# Fitting a helical minibinder to an ACT domain-containing protein

A phenylalanine on one of the target's strands is the landmark of this site, with side chains from three binder helices gathered around it. The target is an ACT domain-containing protein from unclassified Candidatus Melainabacteria, and the binder is a 69-residue minibinder. All structures and binding effects here are computed, not measured, and may be mistaken.

Target sequence: MNESKNYFAVFVLGTDSPGIVADISKALFELGANINDSSHTIIGNQFAMLLLISTEPVYNTETIQNAFQIVTQKRGLTVYTHQLRHEDVYRKSSEPGQLCVIHLYGADKPGIVYQVTSLLAKNSVNITDLSTRRFGSESKPIYIMYLEAEVPNNIDTRKLGSDLNKLALSLNVEIKYELEEVASL

Starting binder: QTLLEELLEKLKELKEELESKGPENIEEFKDKFFEVIIKLWKSPSFDEFKKDPEFKKEFVEVFDLLMNQ

Modelled complex:
Amino acid sequence: MNESKNYFAVFVLGTDSPGIVADISKALFELGANINDSSHTIIGNQFAMLLLISTEPVYNTETIQNAFQIVTQKRGLTVYTHQLRHEDVYRKSSEPGQLCVIHLYGADKPGIVYQVTSLLAKNSVNITDLSTRRFGSESKPIYIMYLEAEVPNNIDTRKLGSDLNKLALSLNVEIKYELEEVASL
Amino acid sequence: QTLLEELLEKLKELKEELESKGPENIEEFKDKFFEVIIKLWKSPSFDEFKKDPEFKKEFVEVFDLLMNQ
């Protein structure tokens, strides 16, 4: 990490259209910002992009927001910029532990994500990926969830699985819980 | 055989088994349905499945049979 740089997380949201990434990257290029990492997705007709950028130390969040002004006005985008502390730029290595994969399906209803993620949080389980999709018909919407998480070595994974099964019963969903072995070499 | 044809065939087989067998085997059938869901999830063509009327119909029917026991 270069301590002579400022680092920012930039979030971009708007209706998807051709050339949107090119316009975003052009604004950053003209600013002189480096794109250290980025990812984008389209959900429905909405474009969302998260970027990790670095700049010269004189730049702040206002400088970044102003650099996006033309593209946000042109495309109706929302841009949020958050300056990072150097310790927050990259994930620290997780402790040795287990990766878990959770698959869920059930009738679509409120609170499924909240209750599953709350159970994991109570056990200090860190969610690293969460995706949900709806399937089926308008009269029979079906909820499908995929979740990856890091399970600390000090937690009883059999108890966690039992608690997930109890939660599945109370929510009337089906949950499949699998542990992936983590190489420690 | 395309992944769509493969998963549709599995759904039809699972539906037939569910209709002919009682709830005593329900956990086995839930596991088979998870296999379909996992393959569907890993597919780069998820939107293709959402657009296919026959796949949607069979998927919802198997789901209903499993959840209404």

That phenylalanine is target F135, surrounded by binder L40, F46, F49, K50, F55, K56 and F59. Binder helix 2 lies across the strands bearing target H103, Y105, I144 and Y146, while helix 4 reaches target A107, K140 and I142. Mutations are always in the binder, and each mutant is compared with its parent, the best design up to that point.

## F63Y

Predicted binding after F63Y is, tentatively, unchanged. Binder F63 rests against target Y105, G106, A107 and I142. Tyrosine keeps most of this footprint and forms a hydrogen bond to the A107 backbone. A new hydrogen bond need not pay, since a polar group must give up water to make it. The parent stays.

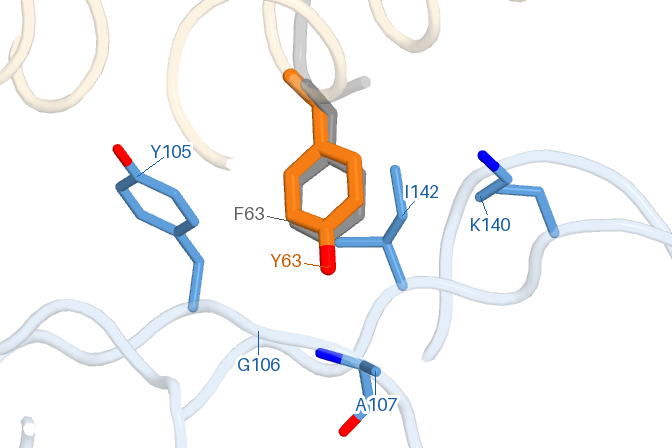
F63Y beside target Y105, A107 and I142, with the old side chain gray, the new one orange and target residues blue. In every panel, a dashed line is a polar contact in that particular model; the discussion ignores those that don't recur across predictions.

## F34E + V60S

F34E + V60S is predicted to roughly preserve affinity. Binder F34 covers target H103, Y105 and E174 through K176, whereas glutamate reaches only K176, forming a salt bridge. Binder V60 meets target G136 and K140, but serine only grazes that loop. The charge pair may offset the lost packing, though the mutations are not separated. Neither is kept.

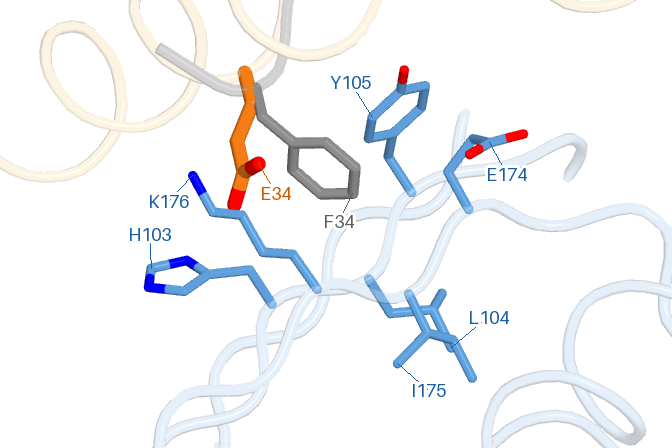
F34E with target H103, Y105, E174 and K176.

## F33Y

Grafting F33Y onto the parent leaves its modelled grip about the same. Either ring lies against target Y105, and the added hydroxyl finds no partner on the target. The parent retains F33.

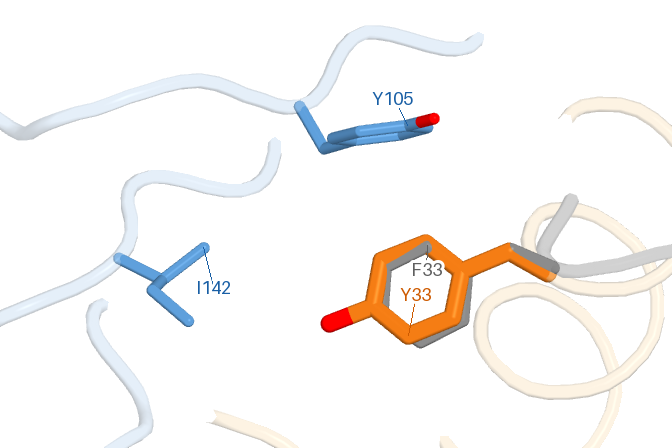
F33Y near target Y105 and I142.

## F46L + K50R

After F46L + K50R, computed binding appears unchanged. Leucine takes over the contacts of binder F46 with target R133 and F135, suggesting that a ring is not essential here. Arginine, like the lysine before it, leans on F135, but it brings its positive charge close to that of R133. The pair is set aside.

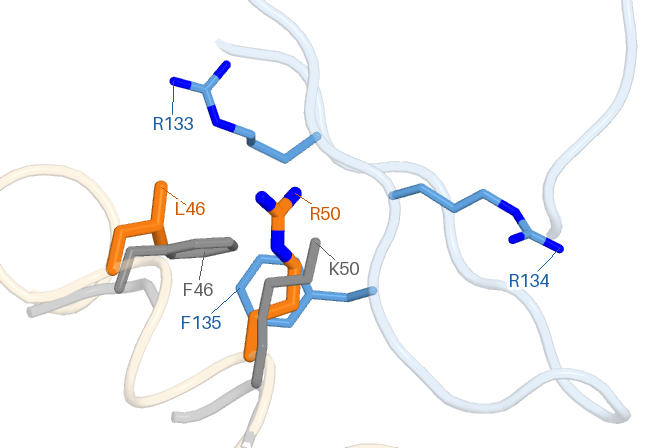
F46L + K50R with target R133, R134 and F135.

## F55H + V60P

F55H + V60P is predicted to reduce affinity, and the mutant cannot be placed reliably on the target. In the parent, F55 touches target F135 and V60 touches G136 and K140. Histidine makes a greasy cluster more polar, and proline interrupts a helix's backbone hydrogen bonding. Either could be responsible, and both are dropped.

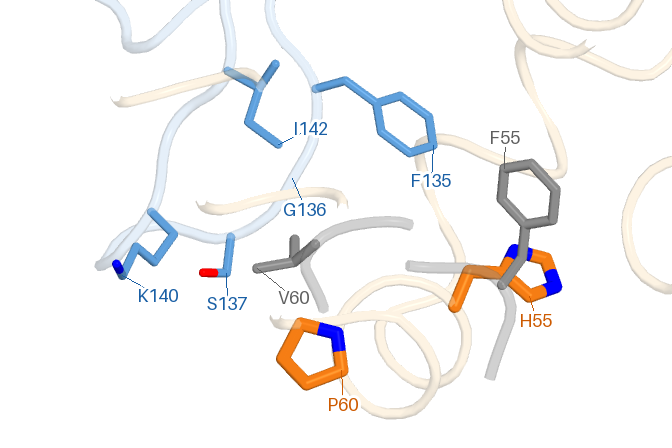
F55H + V60P laid onto the parent's pose, near target F135, G136 and K140.

## K50Q + K56V

Adding K50Q + K56V improves the predicted grip. Both binder lysines originally lie against target F135. Q50 keeps that contact and hydrogen bonds to the backbone of target G136, while V56 touches both F135 and G136. Binder D47 also gains a salt bridge with target R133.

Closer fitting to the loop, and less positive charge near R133, are plausible reasons, although the credit belongs to the pair. This mutant becomes the parent.

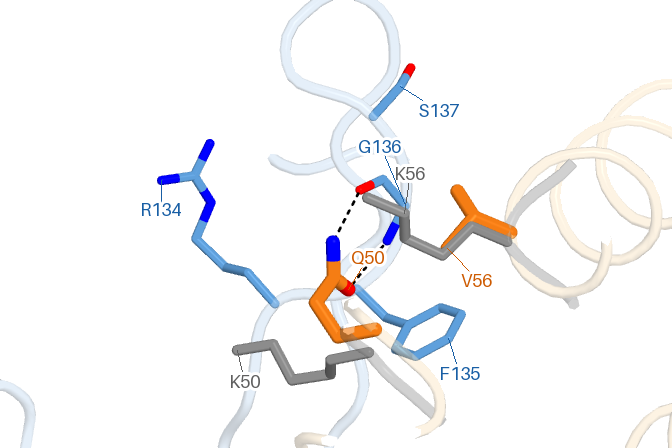
K50Q + K56V with target F135, G136 and S137.

## F49K

Predicted binding after F49K is sharply reduced. Binder F49 sits against target F135, but lysine hardly reaches it, and the hydrogen bond from binder Q50 to target G136 disappears. A flexible, charged side chain probably makes a poor wall for the hydrophobic enclosure around F135. F49 stays.

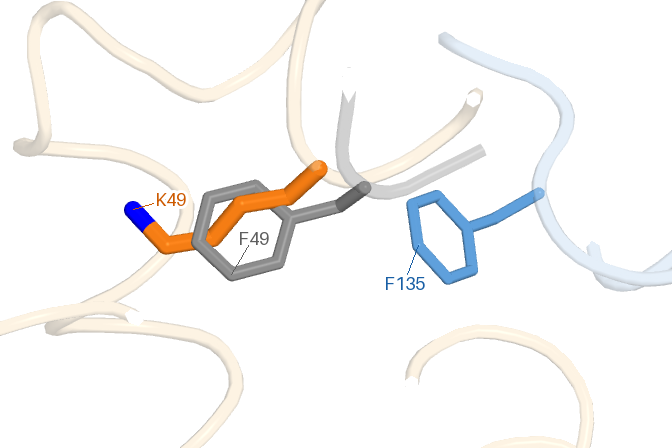
F49K beside target F135.

## L40D + L66M

L40D + L66M is expected to lower affinity. Binder L40 contacts target F135, while aspartate makes no lasting contact with the target. At binder position 66, leucine and methionine both merely brush target Y105. Binder F34 also slips away from target Y105, E174 and I175. Putting a charge in the F135 cluster is the likelier cause, but it is not tested alone. The parent stands.

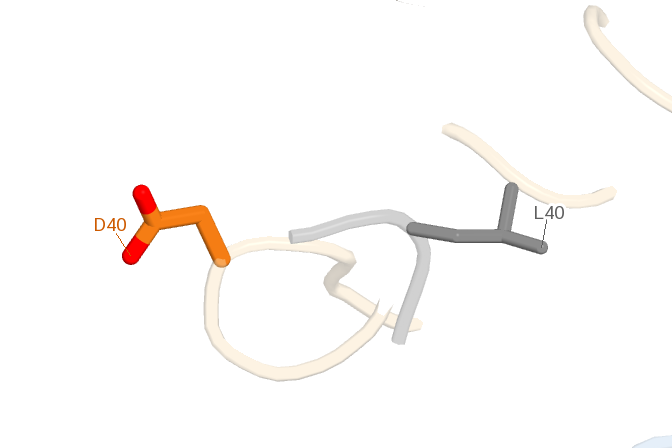
L40D, with the old binder laid onto the new pose and no target residue close enough to draw.

## D47N + F63V

Grafting D47N + F63V onto the parent loosens its computed grip. Neutral asparagine cannot keep binder D47's salt bridge with target R133. Valine still meets target Y105 and I142, but falls short of G106 and A107, which the F63 ring covers. Lost charge pairing, lost bulk or both may explain the decline. Neither mutation is kept.

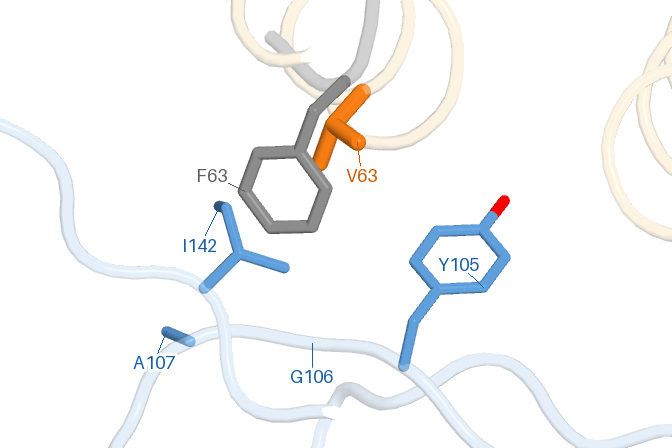
F63V with target Y105, G106, A107 and I142.

## F34Y + F63Y

After F34Y + F63Y, modelled binding appears weaker. Binder Y63 again hydrogen bonds to the backbone of target A107. Y34 retains target H103 and K176 but gives up Y105, E174 and I175, and binder D47 loses its salt bridge.

F63Y alone is neutral in the starting design, so suspicion falls on F34Y. Lost coverage cannot be the whole story, because glutamate here covers even less in a neutral mutant, though it gains a charge pair that tyrosine cannot make. The parent stays.

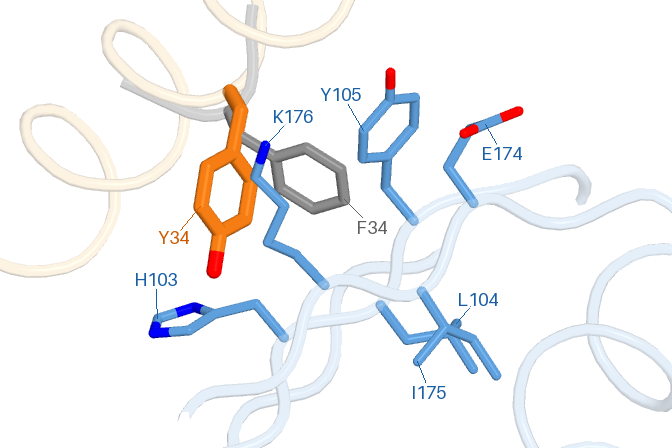
F34Y with target H103, Y105, E174, I175 and K176.

## F59Y + V60W

F59Y + V60W is predicted to reduce affinity greatly. Binder F59 spans target F135 and I142, but tyrosine keeps only I142. Tryptophan extends binder position 60 from target K140 to A107 and I142, and hydrogen bonds to the K140 backbone. Farther off, binder F34 loses target E174 and I175, and D47 loses R133. The added bulk may shift the whole binder, so local gains can mislead. Both mutations are dropped.

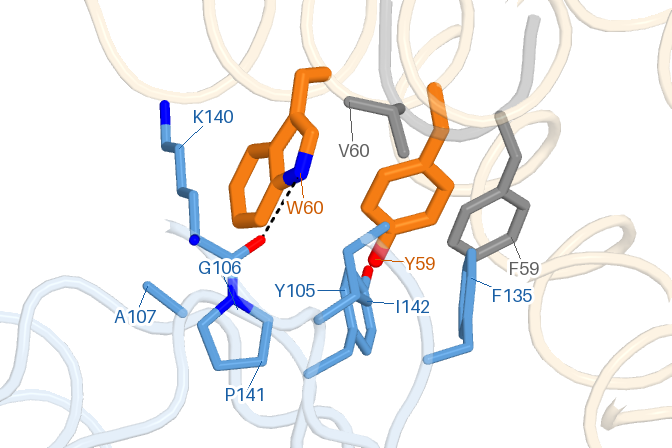
F59Y + V60W with target A107, F135, K140 and I142.

## I38Q

Introducing I38Q leaves the predicted grip essentially unchanged. Binder I38 rests against target H103, and glutamine keeps that contact while adding a hydrogen bond. The position evidently accepts a polar side chain, but this bond brings no clear gain. The parent retains I38.

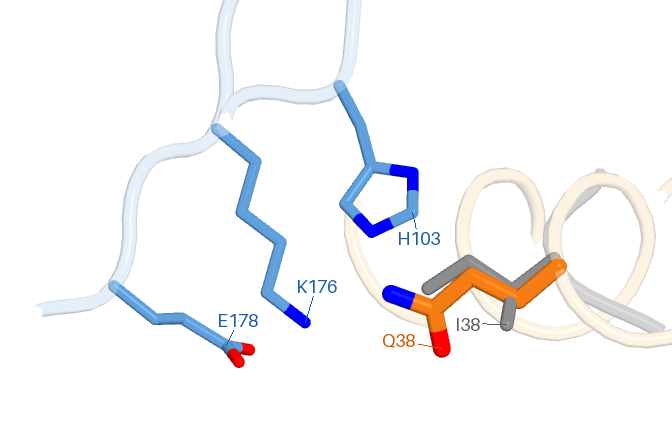
I38Q near target H103, K176 and E178.

## F46L + F59K

Computed binding after F46L + F59K is far weaker, and no trustworthy bound arrangement emerges. In the parent, F46 contacts target R133 and F135, and F59 contacts F135 and I142. Since F46L is tolerated alongside K50R, the likelier culprit is F59K, which puts a charge where a ring bridges hydrophobic side chains. The mutant is discarded.

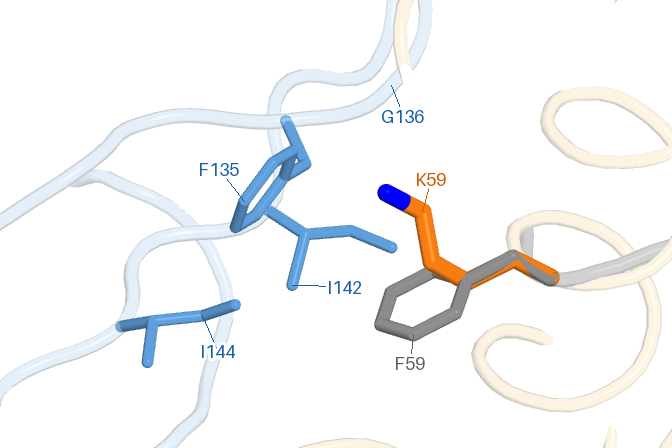
F59K with target F135, I142 and I144.

## I38M + D47L

I38M + D47L is expected to weaken affinity. Methionine meets target H103 much as isoleucine does, whereas L47 loses the salt bridge to target R133 and makes no persistent contact in its place. Both mutants that replace D47 fare worse, which hints that aspartate is useful in this parent, but each carries a second mutation. Neither change is kept.

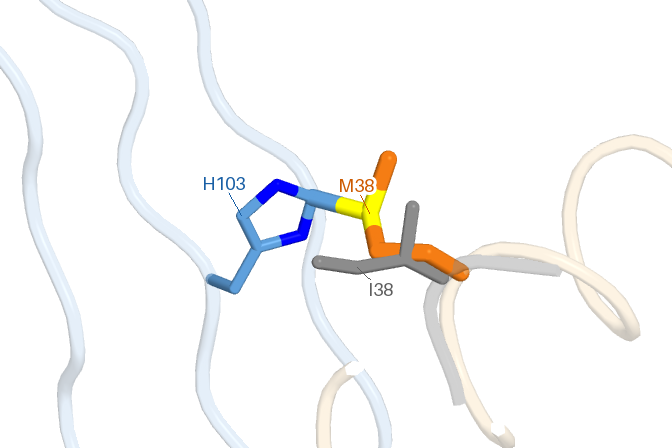
I38M beside target H103.

## W41L + F49L

Grafting W41L + F49L onto the parent leaves its modelled grip about level. Binder W41 spreads over target S131, T132, R133, I144 and Y146, while leucine keeps only R133 and I144. Binder F34 now reaches target L104, and I37 reaches I144, which may compensate. L49 still contacts target F135, unlike the earlier lysine, suggesting that hydrophobicity matters more there than aromaticity. The parent stays.

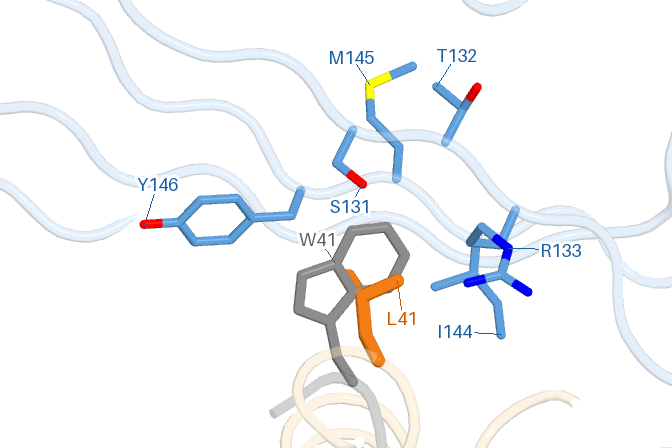
W41L with target S131, R133, I144 and Y146.

## I38T + W41L

After I38T + W41L, predicted binding is improved. Where isoleucine only touches target H103, threonine hydrogen bonds to it and also reaches Y146. L41 gives up tryptophan's contacts with target S131 and T132, but lies against R133, I144, M145 and Y146. Binder D31 gains a salt bridge to target K176, and F34 and I37 again reach L104 and I144.

Two smaller side chains may let helix 2 settle against the strands. Neither W41L with F49L nor the H103 hydrogen bond from Q38 brings a gain, so the benefit may depend on this combination. The mutant becomes the parent.

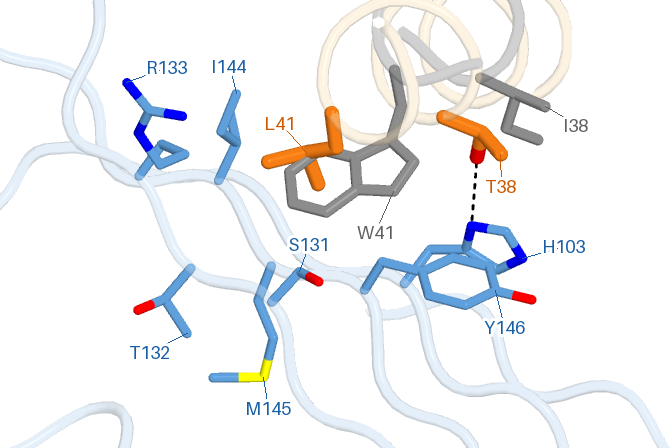
I38T + W41L with target H103, R133, I144, M145 and Y146.

## I37S

I37S is predicted to enhance affinity. Binder I37 touches target Y105 and I144, while serine touches only I144. Meanwhile binder L41 gains a backbone hydrogen bond with target R133, and F59 reaches I144. The serine's own contacts do not explain the gain, but removing bulk may allow its neighbors a closer fit. The salt bridge from binder D47 to R133 is lost, so it is dispensable in this setting. I37S is carried forward.

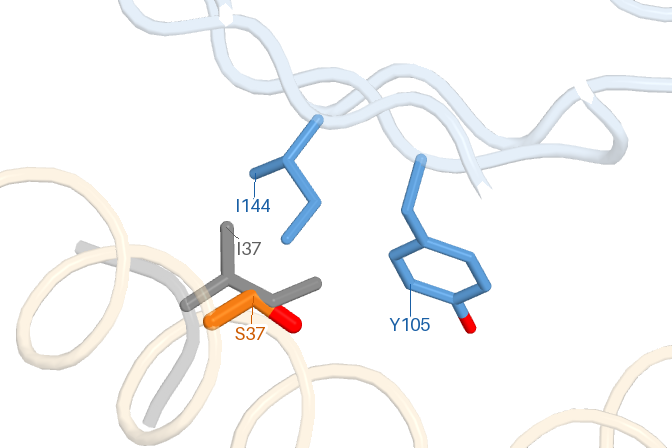
I37S with target Y105 and I144.

## K39E + F63Y

Adding K39E + F63Y leaves the computed grip much the same. Binder position 39 stays clear of the target with either charge. Y63 keeps most of the phenylalanine's contacts, touches target K140 and again hydrogen bonds to the A107 backbone, with no evident benefit. The parent is retained.

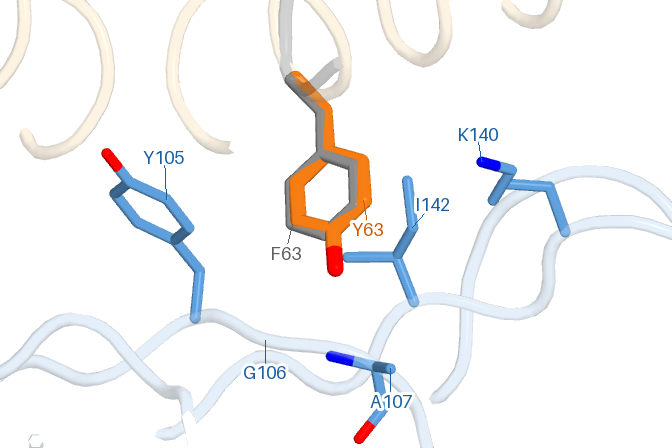
F63Y with target Y105, A107, K140 and I142.

## The resulting design

The best design carries I37S + I38T + W41L + K50Q + K56V. It is predicted to bind far better than the starting design, and its interface is modelled with confidence.

Final binder: QTLLEELLEKLKELKEELESKGPENIEEFKDKFFEVSTKLLKSPSFDEFQKDPEFVKEFVEVFDLLMNQ

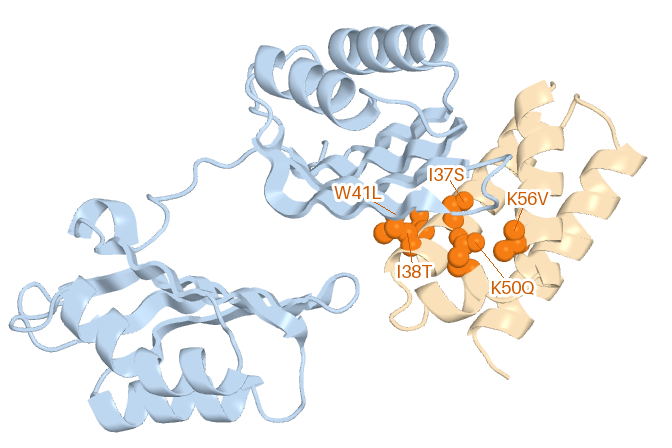
The final complex, with the target pale blue, the binder pale orange and the side chains that differ from the start as orange spheres.

## What this target wants from a binder

The predictions favor a hydrophobic enclosure around target F135, built from binder L40, F46, F49, F55 and F59. Leucine appears acceptable at 46 and 49, each tested in a pair. At the rim, Q50 and V56 together suit target F135 and the G136 loop better than lysines do.

Along helix 2, the models prefer modest side chains: serine at 37 against target I144, threonine at 38 hydrogen bonding to H103, and leucine at 41 between R133 and Y146. On either side of target Y105, they favor keeping binder F34 and an aromatic ring at 63, where phenylalanine and tyrosine serve about equally. Salt bridges from binder K30, D31 and D64 to target E174, K176 and K140 line the edges, though none is tested directly.

Above all, the predictions warn against charge in the F135 enclosure, shown directly at binder position 49 and suggested at 40 and 59. Paired mutants also counsel caution with histidine at 55, tyrosine at 34 or 59, proline or tryptophan at 60, and a small side chain at 63. An extra hydrogen bond or a larger side chain is no guarantee of better predicted binding, so each should be judged by how the rest of the interface fits.